Student: The target is a UspA domain-containing protein from Exiguobacterium: MGKVFLAADGSAHSKRALEKAIQLAKASDASIDIVHVVSAKESKEAALNSTGKIDLETKRQQMLQPLFDQIVAAGLEYEYIELRGEPDIELVKYANHQPYEYVVVGSRGLNTFQEFVLGSVSHKLAKRALAPVIIVK

The starting nanobody is: QLQLVESGGGLVQAGGSMRLSCAASGFTDRLIIGWHRQAPGKQRELVAKIYLTVTFYDDSVKGRFTISRDNTKNTVYLQMNSLKVEDTAVYYCAAYDIRSEKEDDYWGQGTQVTVSS

Tutor: Every structure and every effect on binding discussed here comes from computation, not experiment.

Student: Numbering each chain sequentially, is R99K in the binder's CDR3 expected to increase affinity for the target?

Tutor: No; little change is expected. R99 rests against target I89 while holding a positive charge near target K93. Lysine gives up that packing and keeps the like-charge pairing, while binder V54 picks up contact with target H97. The starting nanobody remains the parent sequence.

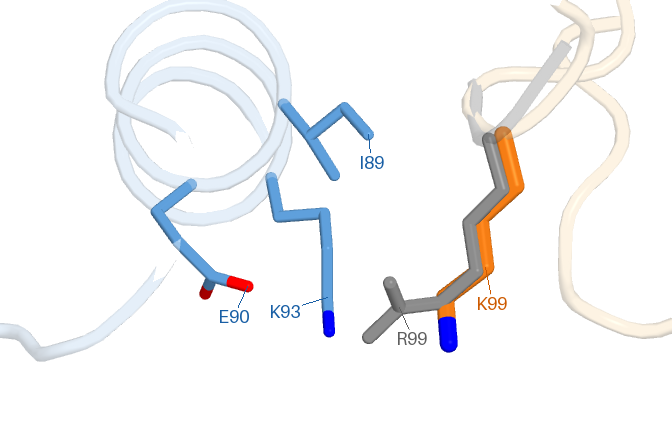
R99K beside target I89, E90 and K93, with the old side chain gray, the new one orange and target residues blue. Dashes in these pictures mark polar contacts in a single prediction; the text goes by what most predictions agree on, which may be fewer bonds.

Student: Should Y96D, also in CDR3, be considered a gain-of-binding variant?

Tutor: Yes, it is predicted to gain binding. The tyrosine hydrogen-bonds to target K124 and lies against R128. Aspartate keeps the R128 packing and forms salt bridges with target K127 and R128, so its charge appears to suit this basic helix. Target R128 also gains backbone hydrogen bonds with binder D97 and I98, and packing with I98, while losing its bonds to binder E103 and D105. This design becomes the parent sequence.

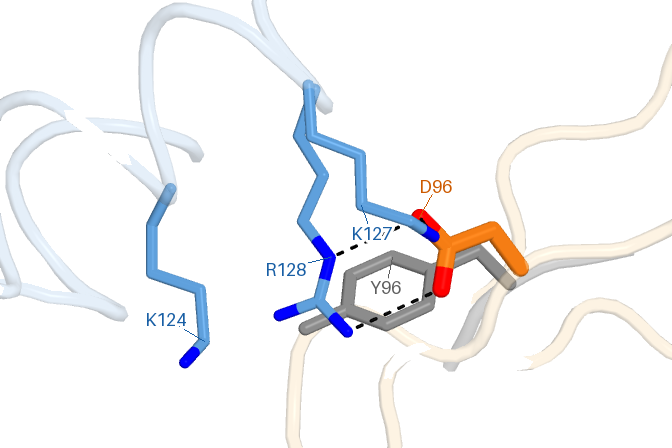
Y96D with target K124, K127 and R128.

Student: Does D96W cost us anything in binding?

Tutor: Yes, a large loss is predicted. No reliable bound arrangement emerges, so the new contacts are unknown. Tryptophan cannot reproduce the salt bridges to target K127 and R128, and its bulk may be hard to accommodate.

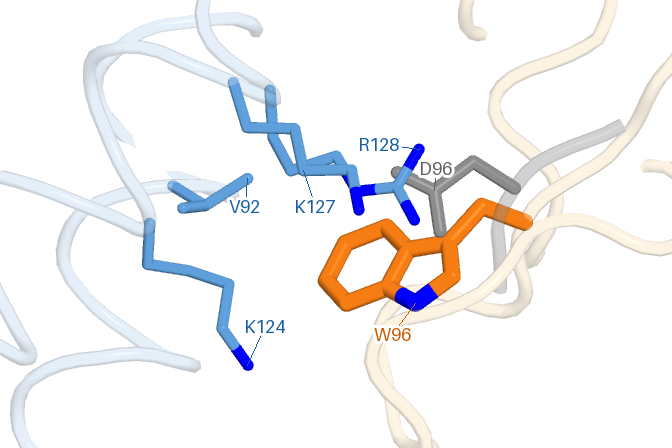
D96W with target V92, K124, K127 and R128.

Student: Can you tell me whether D96G+R99Y damages the interface?

Tutor: Yes, predicted binding suffers badly, and the binder cannot be placed with confidence. Glycine removes the acid facing target K127 and R128 and may loosen CDR3, while tyrosine replaces the arginine against target I89. Neither mutation can be blamed individually.

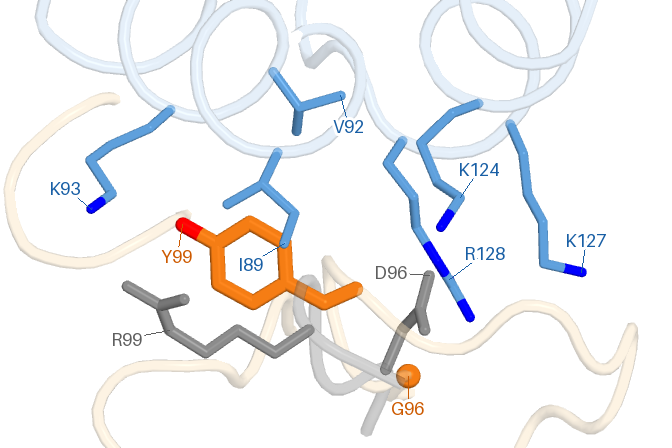
D96G+R99Y with target I89, V92, K93, K124, K127 and R128.

Student: Is K49E, in CDR2, expected to increase affinity?

Tutor: No; a decrease is expected. K49 only grazes target K127 and L130. Glutamate packs against L130, and binder E103 gains packing with target K127. An acid might seem attractive near a lysine, and these contacts do not explain the decline.

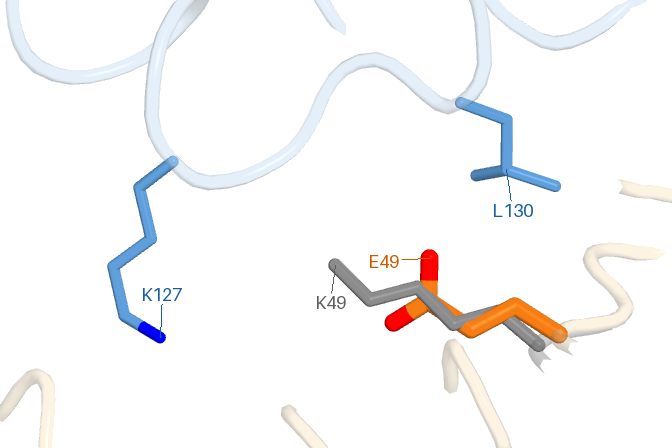
K49E near target K127 and L130.

Student: Should D96T be considered a gain-of-binding variant?

Tutor: No, it loses much of its predicted binding, leaving no dependable model of the complex. Threonine is close to aspartate in size but neutral and branched, suggesting that a small polar group is not enough beside target K127 and R128.

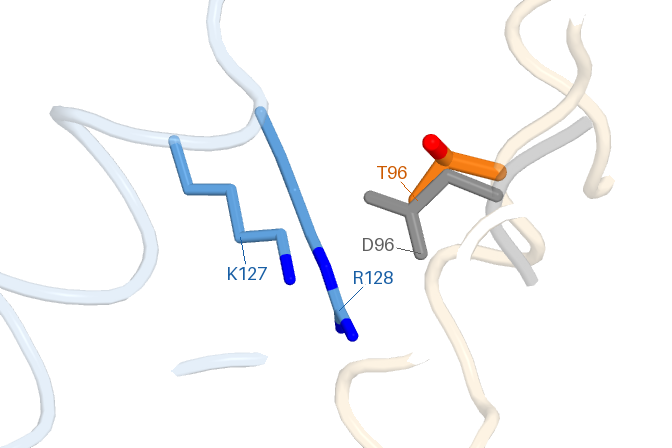
D96T beside target K127 and R128.

Student: Does D97W+S100G, in CDR3, cost us any binding?

Tutor: Yes, the computed loss is large, and the binder's placement is uncertain. In the parent sequence, both residues make backbone hydrogen bonds with target R128. Such bonds depend on loop shape, which a bulky tryptophan or a flexible glycine could disturb, though their effects are not separated here.

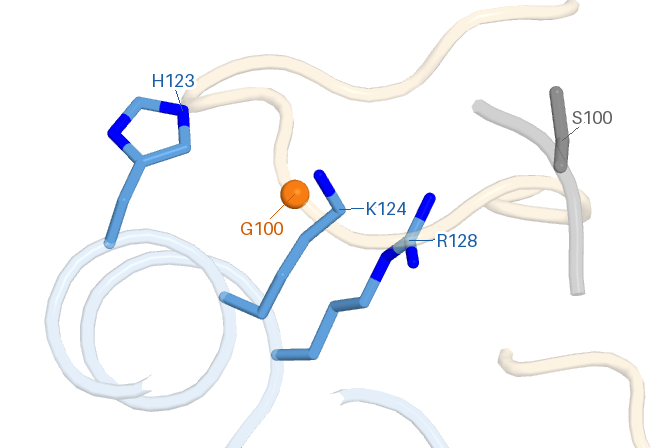
S100G, overlaid on the parent sequence's pose, with target H123, K124 and R128.

Student: Would you be able to tell me whether K49Q damages the interface?

Tutor: Binding is predicted to hold. Glutamine settles against target L130, which lysine only brushes. Glutamate makes that contact too yet fares worse, so the negative charge may be what this position tolerates poorly. The parent sequence keeps K49.

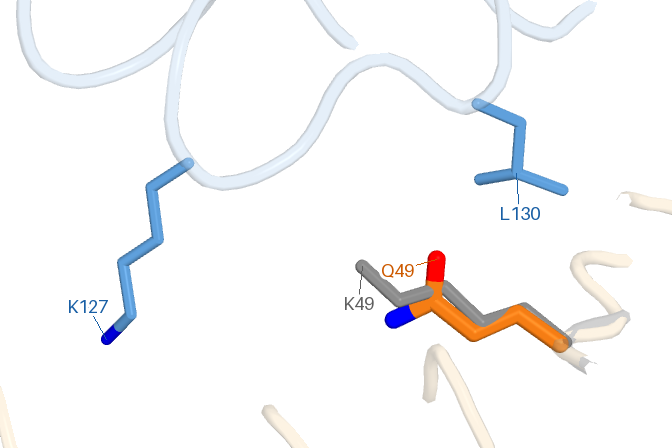
K49Q near target K127 and L130.

Student: Is Y51D+D96Q expected to increase affinity?

Tutor: No; essentially no change is expected. In CDR2, D51 retains the tyrosine's packing against target N96 and L130 and adds a hydrogen bond to N96. Binder Q96 loses the salt bridges and scarcely reaches target K127 and R128. Elsewhere, binder R30 gains a hydrogen bond to the backbone of target K93, and several CDR3 contacts shift. Gains may offset losses, but neither mutation is carried forward.

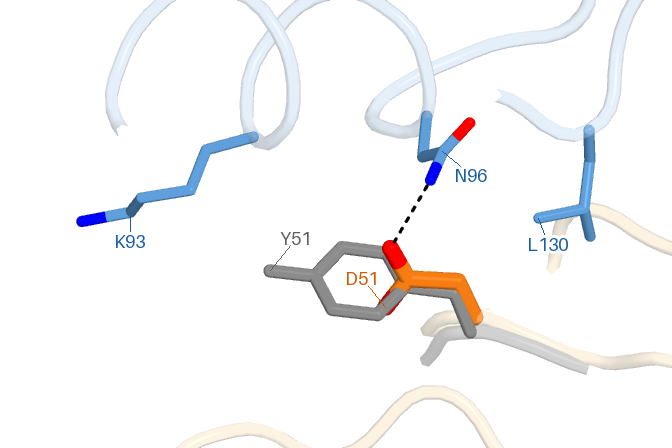
Y51D with target K93, N96 and L130.

Student: Should I32E, in CDR1, be considered a gain-of-binding variant?

Tutor: No, predicted binding falls sharply, with no trustworthy pose to inspect. I32 packs against target R128. Although glutamate could pair with arginine in principle, this spot may need a nonpolar side chain of the right shape.

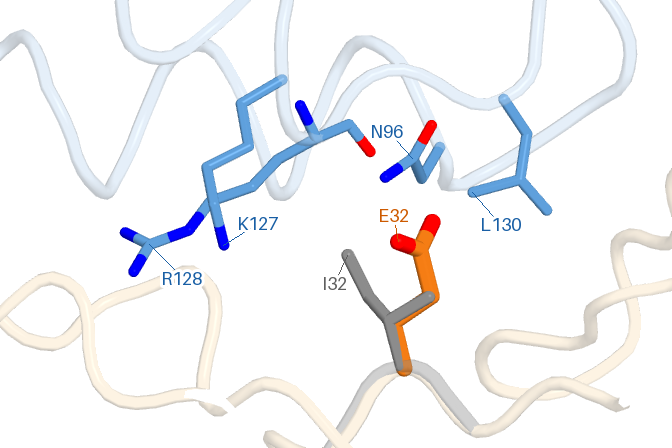
I32E, overlaid on the parent sequence's pose, with target N96, K127, R128 and L130.

Student: Does Y51G cost us anything?

Tutor: Yes, a great deal of modelled binding is lost, and the complex is poorly defined. Glycine leaves no side chain to cover target N96 and L130, and it may also make CDR2 too flexible.

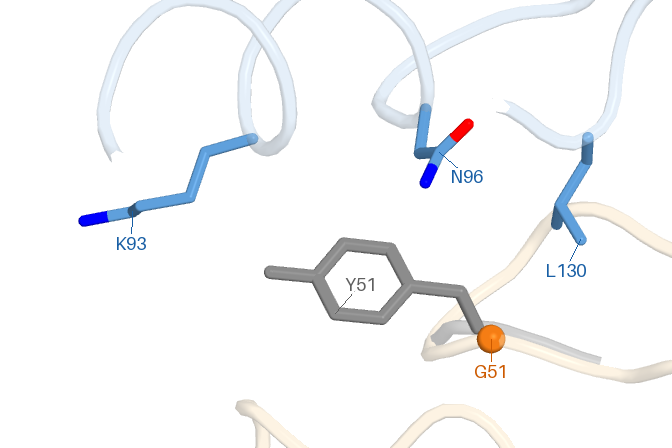
Y51G with target K93, N96 and L130.

Student: Can you tell me whether D96N damages the interface?

Tutor: Yes, binding is expected to suffer greatly, and no convincing pose appears. Asparagine has nearly the shape of aspartate without its charge, which points to the salt bridges with target K127 and R128 as the advantage. Still, neutral glutamine is tolerated alongside Y51D, so the need for charge may depend on context.

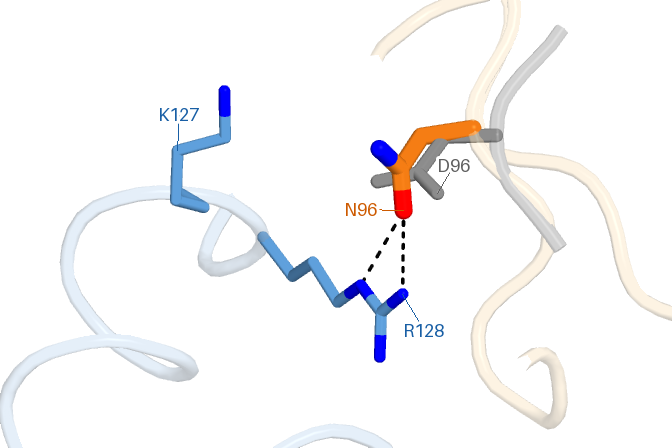
D96N beside target K127 and R128.

Student: Is I32Y expected to increase affinity?

Tutor: No; a large decrease is expected. The aromatic ring may be too big for the space isoleucine fills against target R128, although the modelled complex is too uncertain to establish a clash.

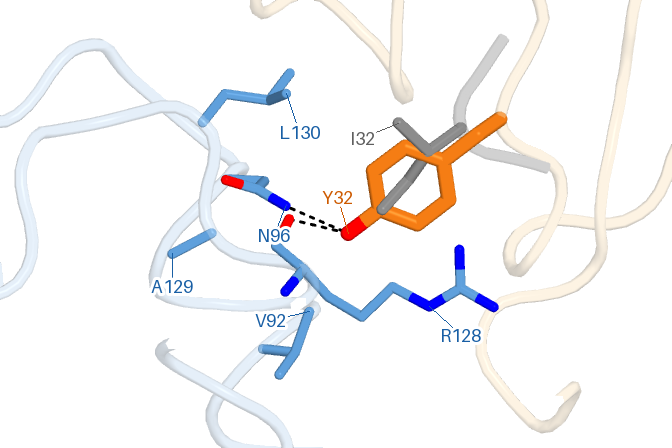
I32Y among target V92, N96, R128, A129 and L130.

Student: Should I32V be considered a gain-of-binding variant?

Tutor: No, it is predicted to lose binding heavily. Just one carbon smaller, valine only skims target N96, R128 and L130, and binder D96 loses its salt bridge to target K127. With smaller, larger and charged replacements all faring poorly, isoleucine seems to provide a close fit that may also support neighboring contacts.

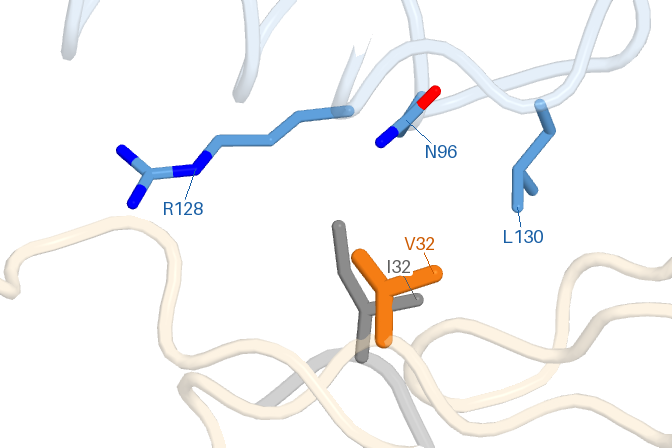
I32V with target N96, R128 and L130.

Student: Does Y51F cost us any binding?

Tutor: Yes, a severe loss is predicted, with no clear binding pose. Phenylalanine lacks only the hydroxyl, and the tyrosine's packing against target N96 and L130 does not explain such a drop. Since glycine also fares poorly while aspartate is tolerated alongside D96Q, a polar group may matter here.

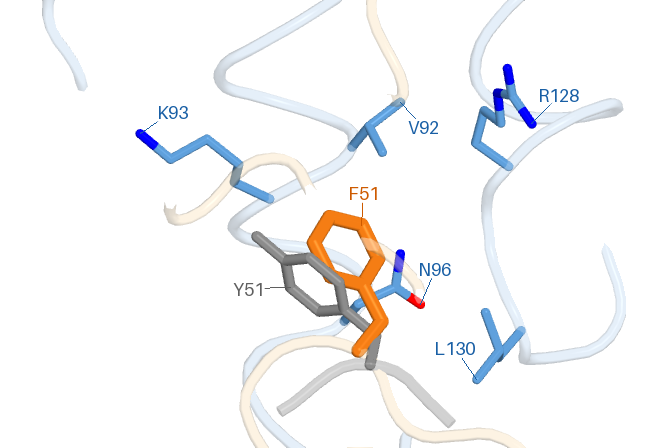
Y51F among target V92, K93, N96, R128 and L130.

Student: Would you be able to tell me whether F56R+E103D damages the interface?

Tutor: It is predicted to benefit binding. In CDR2, arginine preserves the phenylalanine's packing against target L130 and adds a hydrogen bond to that residue's backbone. In CDR3, the shorter D103 keeps the glutamate's links to the target: a hydrogen bond to H123, a salt bridge with K124 and a backbone hydrogen bond to K127. It also packs against H123. Either mutation or both could be responsible, and both enter the parent sequence.

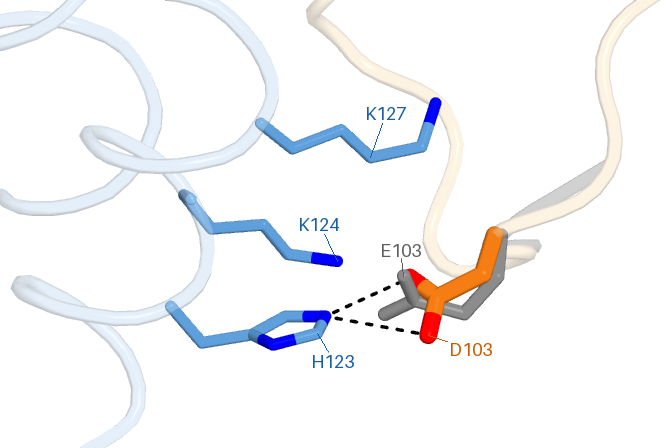
E103D with target H123, K124 and K127.

Student: Is R30Y, in CDR1, expected to increase affinity?

Tutor: Yes, an increase is expected. R30 has no persistent target contact, whereas tyrosine lightly touches target I89 and K93. Binder I32 gains packing with target L130, though binder E101 comes near the like-charged target D88. The direct contact is slim, so the benefit may be partly indirect. R30Y joins the parent sequence.

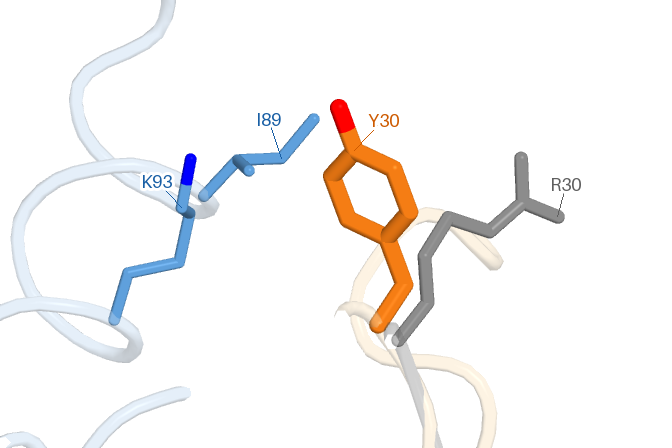
R30Y near target I89 and K93.

Student: Should Y30D+T55A be considered a gain-of-binding variant?

Tutor: No, the predicted effect is neutral. D30 loses the light contact with target I89 and K93, and A55 in CDR2 loses a faint one with target L130. Binder I32 and Y51 stop packing against L130, while Y51 meets target K93 and binder R56 hydrogen-bonds to the L130 backbone. Tyrosine itself thus seems dispensable at position 30, where removing arginine may matter more. The parent sequence is unchanged.

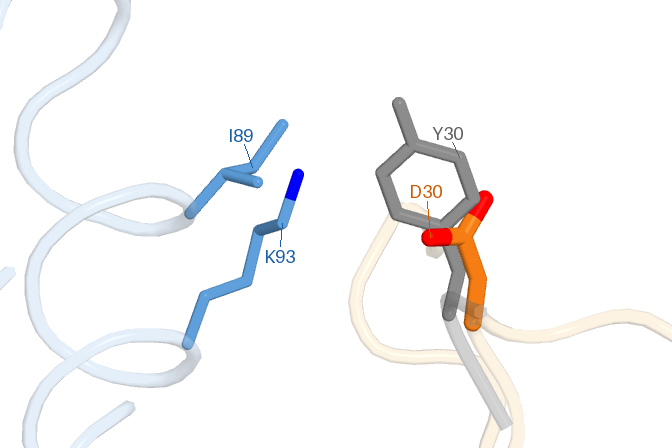
Y30D near target I89 and K93.

Student: Which design is best overall?

Tutor: The one carrying R30Y+F56R+Y96D+E103D, which has a confidently modelled interface and is predicted to bind far better than the start: QLQLVESGGGLVQAGGSMRLSCAASGFTDYLIIGWHRQAPGKQRELVAKIYLTVTRYDDSVKGRFTISRDNTKNTVYLQMNSLKVEDTAVYYCAADDIRSEKDDDYWGQGTQVTVSS

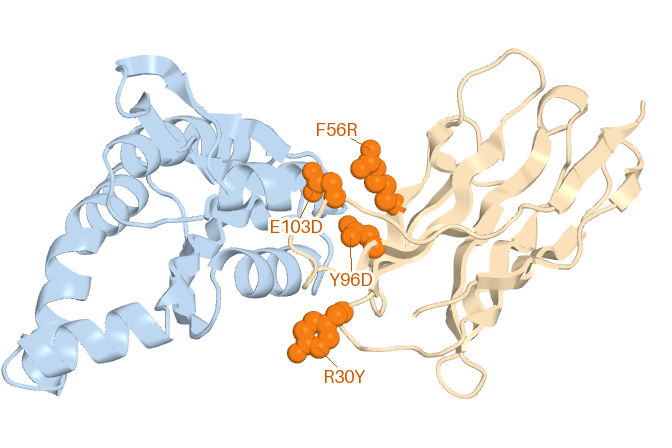
The final complex, with the target pale blue, the binder pale orange and the side chains of R30Y+F56R+Y96D+E103D as orange spheres.

Student: What does this target want from a binder?

Tutor: The predictions favor an acidic CDR3 facing the target's basic helix. Binder D96 is the clearest case, bridging to target K127 and R128, while binder D103 and D105 add salt bridges along K124 and K127. Binder D97, I98 and S100 hold target R128 through backbone hydrogen bonds, so the loop's shape probably matters too, and I98 adds nonpolar packing against target V92 and K93.

Around that, they favor isoleucine at binder position 32, fitted against target R128 and L130, and tyrosine at 51, against target N96 and L130. Binder V54 and R56 also pack around L130, though arginine is supported only together with D103. At the binder's edge, tyrosine is preferred to arginine at 30, and glutamine at 49 or lysine at 99 makes little difference.

The predictions argue against glutamate at binder position 49, replacing D96 alone with a neutral residue, and the D97W+S100G pair. They also warn against assuming that conservative mutations are safe, since I32V, Y51F and D96N each bring a large computed loss of binding.